The target is putative defensin-like protein 187, from Brassicaceae.

Target sequence: MKNSSIMFVLIVVFLISSSENQKMVGEAKQCKTGWACFGEDACKEKCMAKYKGVGTVTYFPFPPETIIIYCECLYDC

Starting nanobody, numbered sequentially along the chain: QVQLVESGGALVQPGGSLRLSCAASGFTDPIYYPRWYRQAPGKEREWVAGMNSVDGSTSYEDSVKGRFTISRDDARNTVYLQMNSLKPEDTAVYYCNVFADREYWGQGTQVTVSS

Predicted complex (target, then binder):
């Protein structure tokens, strides 16, 4: 039955293509960078413009008297 | 590459004045939190002065208040420490420190206050 062999080949080719797509997704890396900034809007804007990433503001002590406004930028690399 | 270079350290008599400079190069972002530290022989490094360029405030260690002034020149990308009414206790290596994408340190400049 030659029609069964053709169906099997098409299914295998489809499965191979799906596997390669999943493999490509599985190799993506998440990178982090950052900089001091004025606030959340500046952080998100620069992170998107420069890295196509997601920017989040954090605040941390910089002793003795300073609190740093810091942009953490997460992006695919 | 990022570099901080201090200059202006010298031998000076008590009561004298000096201006230290910290030239910053290789920075792609503004410097928001410039600082000065000092270290006397056999002592731990201590904070001297800081600037918060986001809100324009300055701060000083108690023993230098009224004598030392931190400032910056954005056009030259340089941080200054004006030191007036110098005392022998001010003798130290002075270090520039900045926070931009991370913390950076200069190599230091020697200030000696002695008769």
């Amino acid at each position: 039955m030659k029609n069964s062999s053709i169906m099997f080949v098409l299914i295998v080719v489809f499965l191979i293509s799906s596997s390669e797509n999943q493999k490509m997704v599985g190799e993506a890396k998440q990178c982090k960078t950052g900089w001091a900034c004025f606030g959340e809007d500046a952080c998100k804007e620069k992170c998107m413009a420069k890295y196509k990433g997601v920017g989040t503001v954090t605040y941390f002590p910089f002793p003795p008297e300073t609190i740093i406004i810091y942009c953490e930028c997460l992006y695919d690399c | 590459q990022v570099q901080l270079v201090e200059s202006g350290g010298a031998l000076v008599q008590p009561g004298g004045s000096l201006r230290l400079s910290c030239a910053a190069s290789g920075f792609t972002d503004p410097i928001y939190y410039p600082r000065w530290y000092r270290q006397a022989p056999g002592k731990e490094r201590e904070w001297v002065a800081g600037m918060n360029s986001v809100d324009g405030s300055t701060s000083y260690e108690d023993s230098v208040k009224g004598r030392f002034t931190i400032s910056r020149d954005d056009a030259r990308n340089t941080v200054y420490l004006q030191m007036n009414s110098l005392k022998p206790e001010d003798t130290a290596v002075y270090y520039c420190n900045v926070f931009a994408d991370r913390e950076y340190w200069g190599q230091g400049t020697q200030v000696t206050v002695s008769s």

Nothing here is measured: all structures and binding effects are computed predictions.

## Design 1

Problem: The binder's Phe99, in CDR3, rests against target Phe60, Phe62, Ile68 and Tyr70. Is predicted binding better after swapping phenylalanine 99 to isoleucine?

Solution: No, it is far worse, and the starting design remains the baseline. No reliable bound structure emerges. A smaller, branched side chain probably cannot cover this largely aromatic patch as a flat ring does.

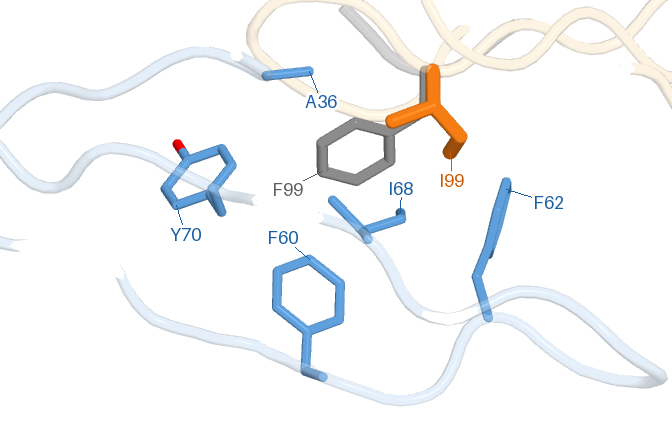
Phenylalanine 99 to isoleucine, overlaid on the earlier pose near Phe60, Phe62, Ile68 and Tyr70, with the old side chain gray, the new one orange and target residues blue. Throughout, dashed lines are the polar contacts of just the one model drawn; the text goes by what most predictions agree on, which may be fewer bonds.

## Design 2

Problem: Ala100 in CDR3 hydrogen-bonds to target Ala36, backbone to backbone. What happens to predicted affinity on swapping alanine 100 to threonine?

Solution: It rises sharply, making this the baseline. The backbone bond is unchanged, so contacts at this position do not explain the gain. Threonine favors extended backbones and may steady the loop against the target's strand.

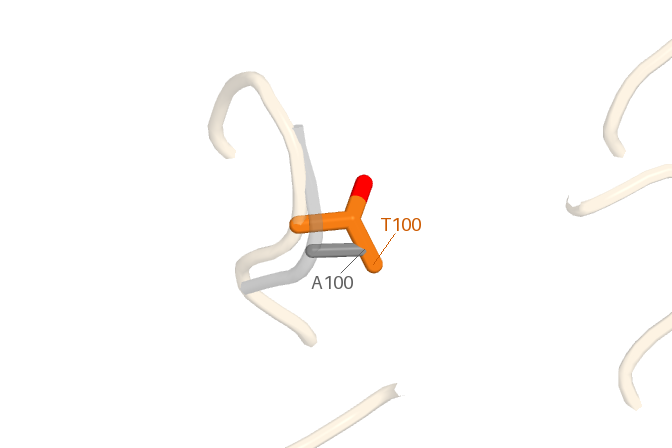
Alanine 100 to threonine, with the old binder overlaid on the new pose.

## Design 3

Problem: Arg35 in CDR1 lies against target Phe62 and hydrogen-bonds to the backbone of Phe62 and Pro63. Does computed binding rise after swapping arginine 35 to leucine?

Solution: No, it falls steeply, with no dependable pose. Leucine cannot donate side-chain hydrogen bonds, and may bury polar target atoms without partnering them.

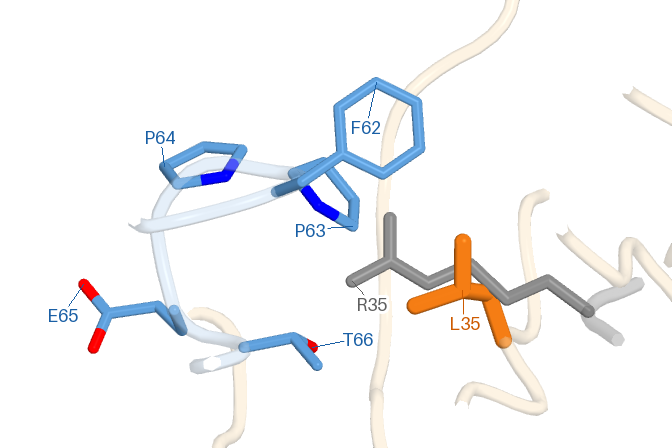
Arginine 35 to leucine, near target Phe62, Pro63 and Glu65.

## Design 4

Problem: Arg102 in CDR3 has no lasting contact with the target. Would swapping arginine 102 to serine make modelled binding weaker or stronger?

Solution: Probably neither; the two are roughly equal, and the baseline stands. Serine also stays unengaged, while the binder's Phe99 loses a contact with target Ala36. The arginine seems to contribute little.

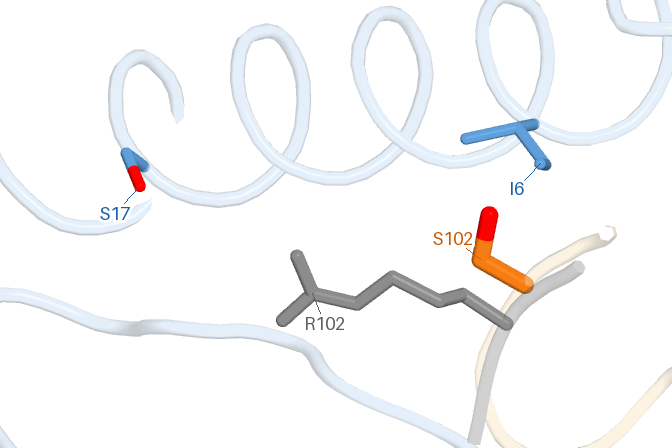
Arginine 102 to serine, with target Ile6 and Ser17.

## Design 5

Problem: Tyr32 in CDR1 covers target Ala36, Cys37 and Phe38, and the binder's Thr100 bonds to the Ala36 backbone. Is predicted binding better after swapping tyrosine 32 to proline and threonine 100 to alanine together?

Solution: No, it is worse, and neither swap is kept. Both positions retain their partners, and the binder's Pro30 now meets target Phe38. Undoing design 2 could account for the loss, so proline's own effect is unknown.

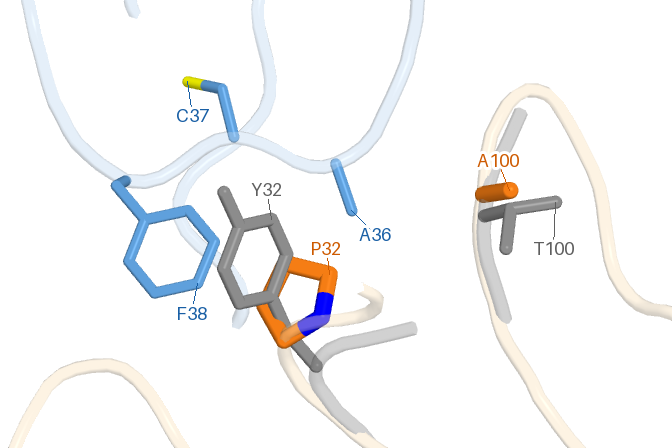
Tyrosine 32 to proline and threonine 100 to alanine, beside target Ala36, Cys37 and Phe38.

## Design 6

Problem: The binder's Phe99 now touches target Ala36, Phe60, Phe62, Ile68 and Tyr70. What happens to expected affinity on swapping phenylalanine 99 to tyrosine?

Solution: It drops heavily, and no convincing complex forms. The added hydroxyl may lack room or a polar partner. With design 1, this suggests the patch needs both the right shape and a nonpolar ring.

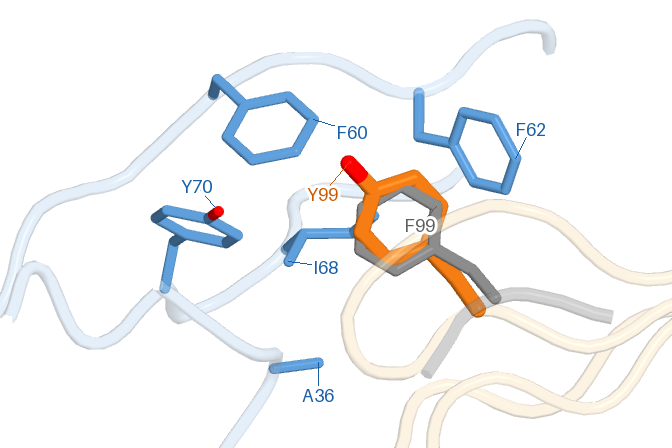
Phenylalanine 99 to tyrosine, among target Phe60, Phe62, Ile68 and Tyr70.

## Design 7

Problem: The binder's Tyr32 sits on target Ala36, Cys37 and Phe38. Does predicted binding rise after swapping tyrosine 32 to leucine?

Solution: Yes, it rises, and Leu32 joins Thr100 in the baseline. Leucine touches the same residues, so the ring and hydroxyl appear dispensable. A compact hydrophobic side chain may fit this nonpolar surface more comfortably.

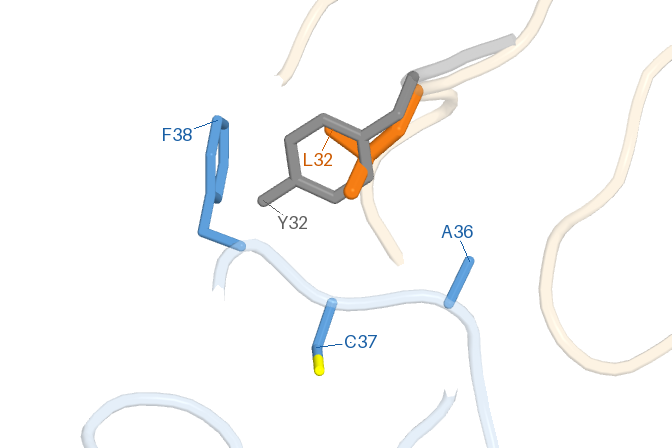
Tyrosine 32 to leucine, against target Ala36, Cys37 and Phe38.

## Design 8

Problem: Besides touching target Phe62 and bonding to the Phe62 and Pro63 backbone, the binder's Arg35 now forms a salt bridge with target Glu65. Would swapping arginine 35 to histidine weaken or strengthen modelled binding?

Solution: Weaken it, most likely. Histidine still touches Phe62 and bonds to target Thr66, but the backbone bonds and salt bridge vanish. The binder's Trp47 and Ser59 also leave Glu65, and its Asn52 releases Thr66. Shorter and mostly neutral, histidine seems unable to replace arginine's reach and charge.

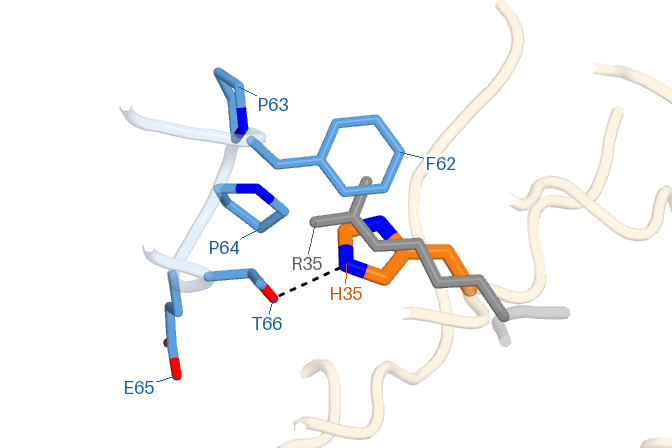
Arginine 35 to histidine, near target Phe62, Pro63, Glu65 and Thr66.

## Design 9

Problem: Glu103 in CDR3 leans on target Phe62. Is computed binding better after swapping glutamate 103 to isoleucine?

Solution: No, it is worse. Isoleucine only grazes Phe62. The binder's Arg35 and Trp47 lose target Glu65 and its Asn52 loses Thr66, although Arg35 gains a bond to Thr66 and Pro30 reaches target Phe38. Glutamate's length may matter more here than hydrophobicity.

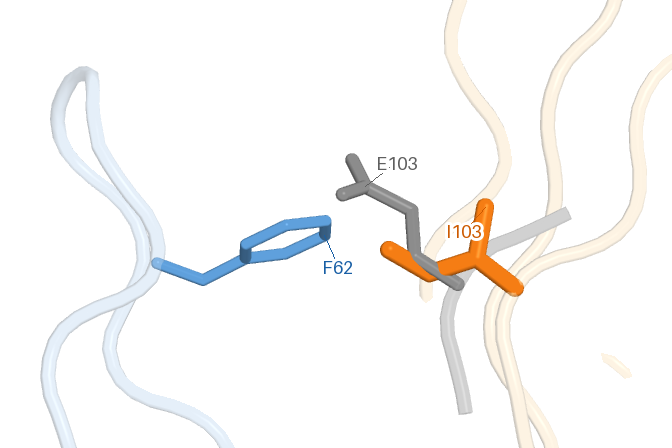
Glutamate 103 to isoleucine, beside target Phe62.

## Design 10

Problem: Asp29 in CDR1 forms a salt bridge with target Lys46. What happens to predicted affinity on swapping aspartate 29 to glutamate?

Solution: It holds about steady, so aspartate stays. Glutamate preserves the bridge and also lies against target Trp35. Either acid apparently suits the flexible lysine.

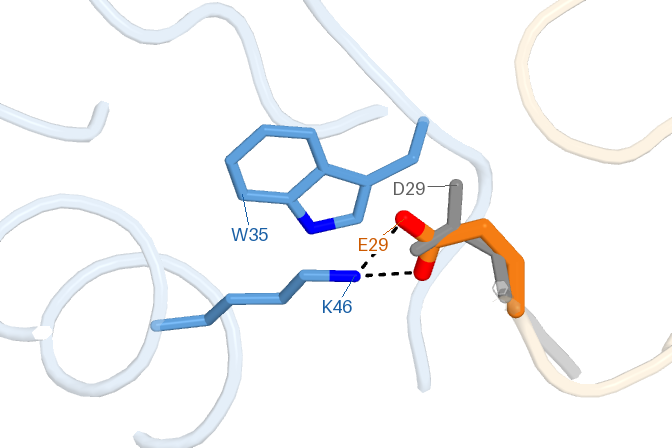
Aspartate 29 to glutamate, with target Trp35 and Lys46.

## Design 11

Problem: The binder's Arg35 engages target Phe62, Pro63 and Glu65. Does modelled binding rise after swapping arginine 35 to glycine?

Solution: No, it falls. Glycine holds no target contact, though the framework's Trp47 gains one with target Pro63. Every replacement tried forfeits arginine's polar network. Glycine's milder loss than leucine's suggests that an empty space costs less than a mismatched nonpolar group.

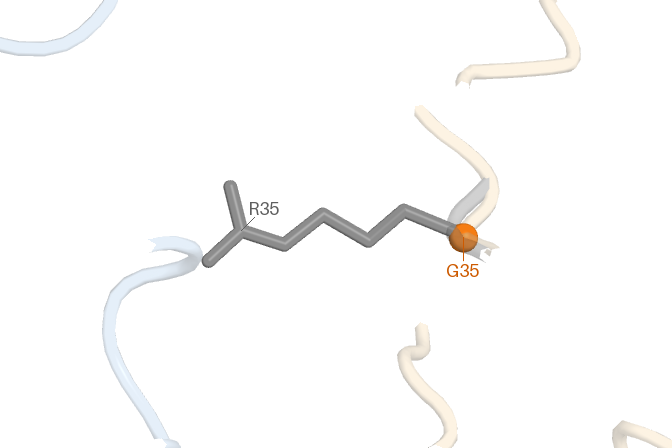
Arginine 35 to glycine, with the old binder overlaid on the new pose.

## Design 12

Problem: The binder's Leu32 nestles against target Ala36, Cys37 and Phe38. Would swapping leucine 32 to glycine give weaker or stronger predicted binding?

Solution: Much weaker, most likely. Those contacts disappear, as does the bond from the binder's Asn52 to target Thr66. Leucine's advantage over tyrosine is evidently not just smallness: this surface seems to need nonpolar cover.

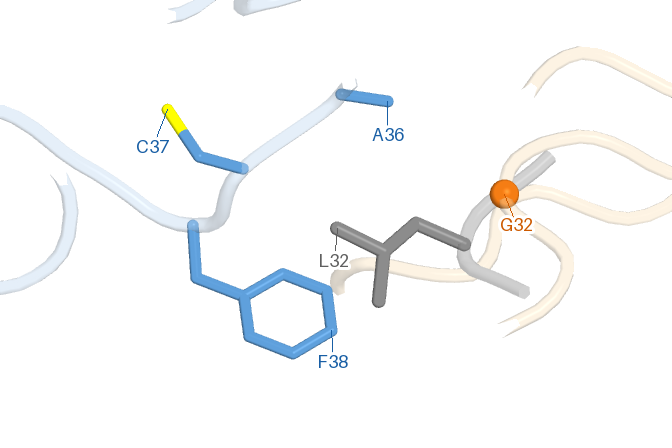
Leucine 32 to glycine, near target Ala36, Cys37 and Phe38.

## Design 13

Problem: Tyr33 in CDR1 touches target Ala36, Thr66 and Ile68 and hydrogen-bonds to the Ile69 backbone. Is expected binding better after swapping tyrosine 33 to phenylalanine?

Solution: No, it is far worse. The ring keeps its neighbors, and both it and the binder's Val54 now press on Ile69, but the hydrogen bond is gone. The binder's Asn52 and Ser59 also lose target Thr66 and Glu65. Only a hydroxyl is removed, so its bond is probably a key anchor.

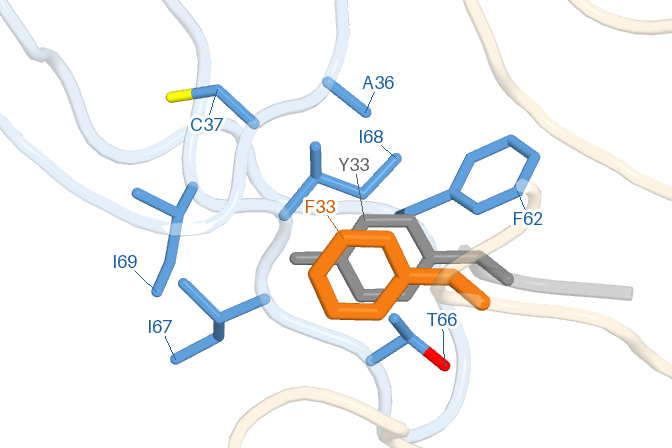
Tyrosine 33 to phenylalanine, among target Ala36, Thr66, Ile68 and Ile69.

## Design 14

Problem: In CDR2, Ser53 just brushes target Phe38, and Thr58 has no persistent target contact. What happens to computed affinity on swapping serine 53 to leucine and threonine 58 to isoleucine?

Solution: It rises, and both swaps enter the baseline. Leu53 still only brushes Phe38 and Ile58 remains unengaged. The contacts do not explain the gain, and neither swap can be credited alone.

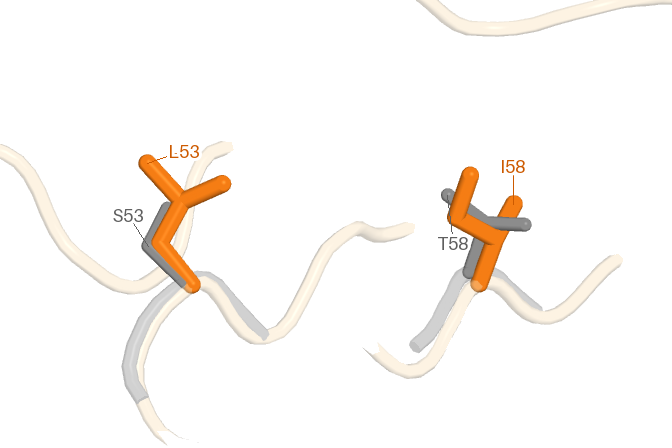
Serine 53 to leucine and threonine 58 to isoleucine, with no target residue close enough to draw.

## Design 15

Problem: The binder's Tyr33 still meets target Ala36, Thr66 and Ile68 and bonds to the Ile69 backbone. Does predicted binding rise after swapping tyrosine 33 to arginine?

Solution: No, it plunges, leaving no trustworthy pose. Arginine can donate hydrogen bonds, but a flexible, charged chain probably suits these mostly nonpolar surroundings poorly.

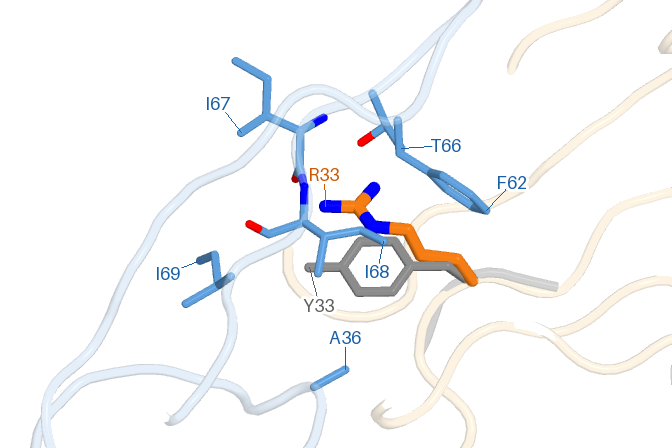
Tyrosine 33 to arginine, overlaid on the earlier pose near target Ala36, Thr66, Ile68 and Ile69.

## Design 16

Problem: The binder's Tyr33 has the same partners as before. Would swapping tyrosine 33 to tryptophan make modelled binding weaker or stronger?

Solution: Far weaker, most likely, and the binder finds no settled position. Tryptophan offers a ring and a donor, but it is bulkier and places that donor differently. The site seems to require tyrosine's particular geometry.

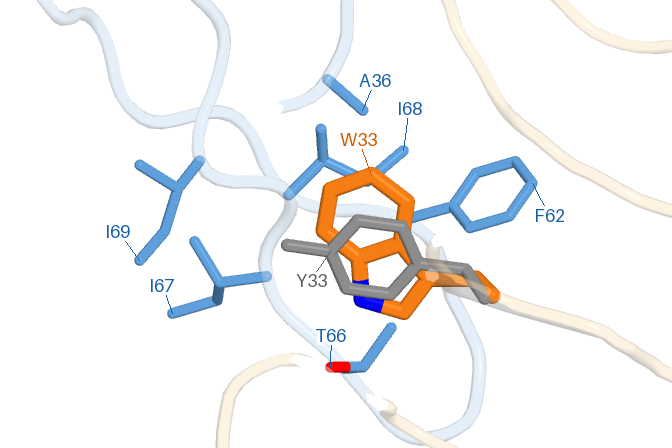
Tyrosine 33 to tryptophan, overlaid on the earlier pose near target Ala36, Thr66, Ile68 and Ile69.

## Design 17

Problem: The binder's Phe99 contacts target Phe60, Phe62, Ile68 and Tyr70, and its Glu103 touches Phe62. Is predicted binding better after swapping phenylalanine 99 to isoleucine and glutamate 103 to aspartate?

Solution: No, it is much worse. Ile99 keeps only Phe62 and Ile68, and Asp103 falls out of contact. The binder's Tyr33 loses target Thr66, and its Arg35 loses the Phe62 backbone bond. Design 1 suggests isoleucine could explain the drop by itself; aspartate's share is unknown.

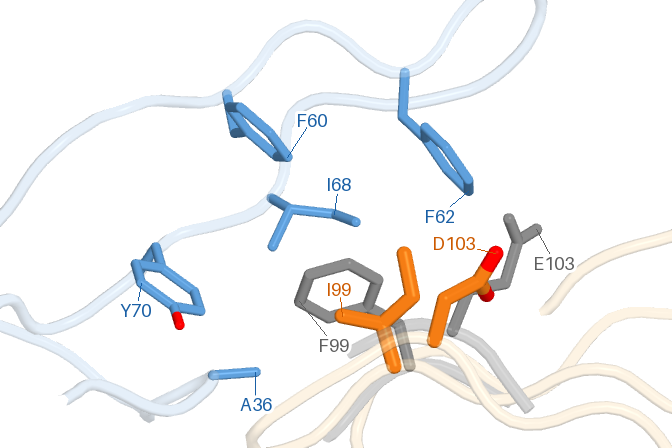
Phenylalanine 99 to isoleucine and glutamate 103 to aspartate, near target Phe60, Phe62, Ile68 and Tyr70.

## Design 18

Problem: Asp101 in CDR3 only skims target Gly34, Trp35 and Tyr70. What happens to expected affinity on swapping aspartate 101 to proline?

Solution: It falls drastically, with no credible bound arrangement. Such light contacts hardly explain this. Proline restricts the backbone and may distort the stretch that positions the binder's Phe99 and Thr100.

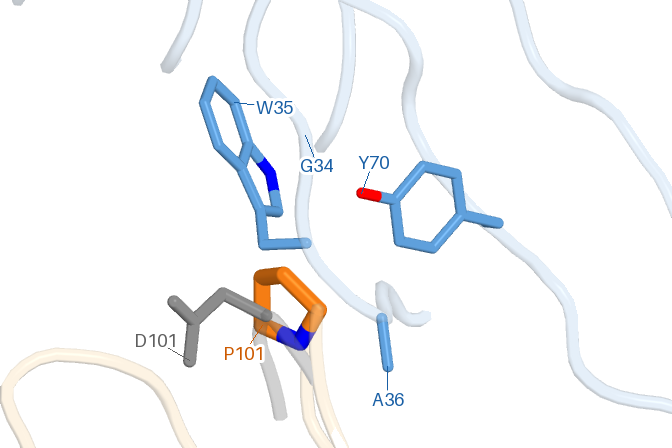
Aspartate 101 to proline, overlaid on the earlier pose near target Gly34, Trp35, Ala36 and Tyr70.

## What the target wants

Design 14 is the best overall, predicted to bind far better than the start through a confidently modelled interface. It carries tyrosine 32 to leucine, serine 53 to leucine, threonine 58 to isoleucine and alanine 100 to threonine.

Its sequence: QVQLVESGGALVQPGGSLRLSCAASGFTDPILYPRWYRQAPGKEREWVAGMNLVDGSISYEDSVKGRFTISRDDARNTVYLQMNSLKPEDTAVYYCNVFTDREYWGQGTQVTVSS

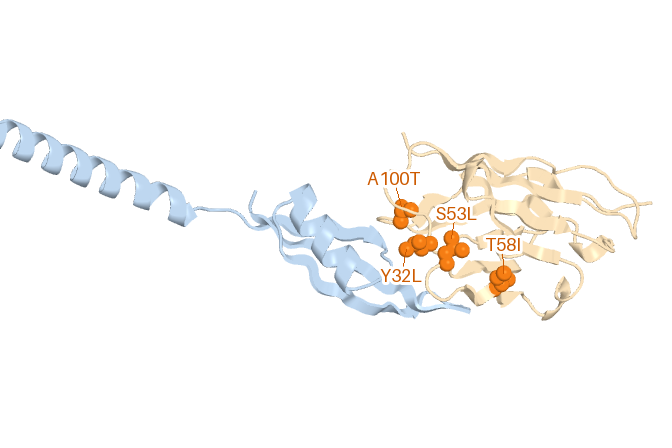
The final complex, with the target pale blue, the binder pale orange and side chains differing from the start as orange spheres.

The predictions favor a binder anchored by Phe99 on the target's aromatic patch, Tyr33 bonded to the target's Ile69 backbone, and Arg35 reaching the target's Phe62 and Pro63 backbone and Glu65. They prefer leucine at binder position 32, over target Ala36 to Phe38, threonine at 100, and glutamate at 103 beside target Phe62. Leu53 and Ile58 are favored as a pair, for unclear reasons. Either acid serves at 29, opposite target Lys46, and 102 accepts arginine or serine.

The predictions discourage glycine at 32, proline at 101, isoleucine at 103 and every replacement tried at 33, 35 and 99. Even one hydroxyl is decisive in these models: keep it at 33, where it has a backbone partner, and leave it off the ring at 99.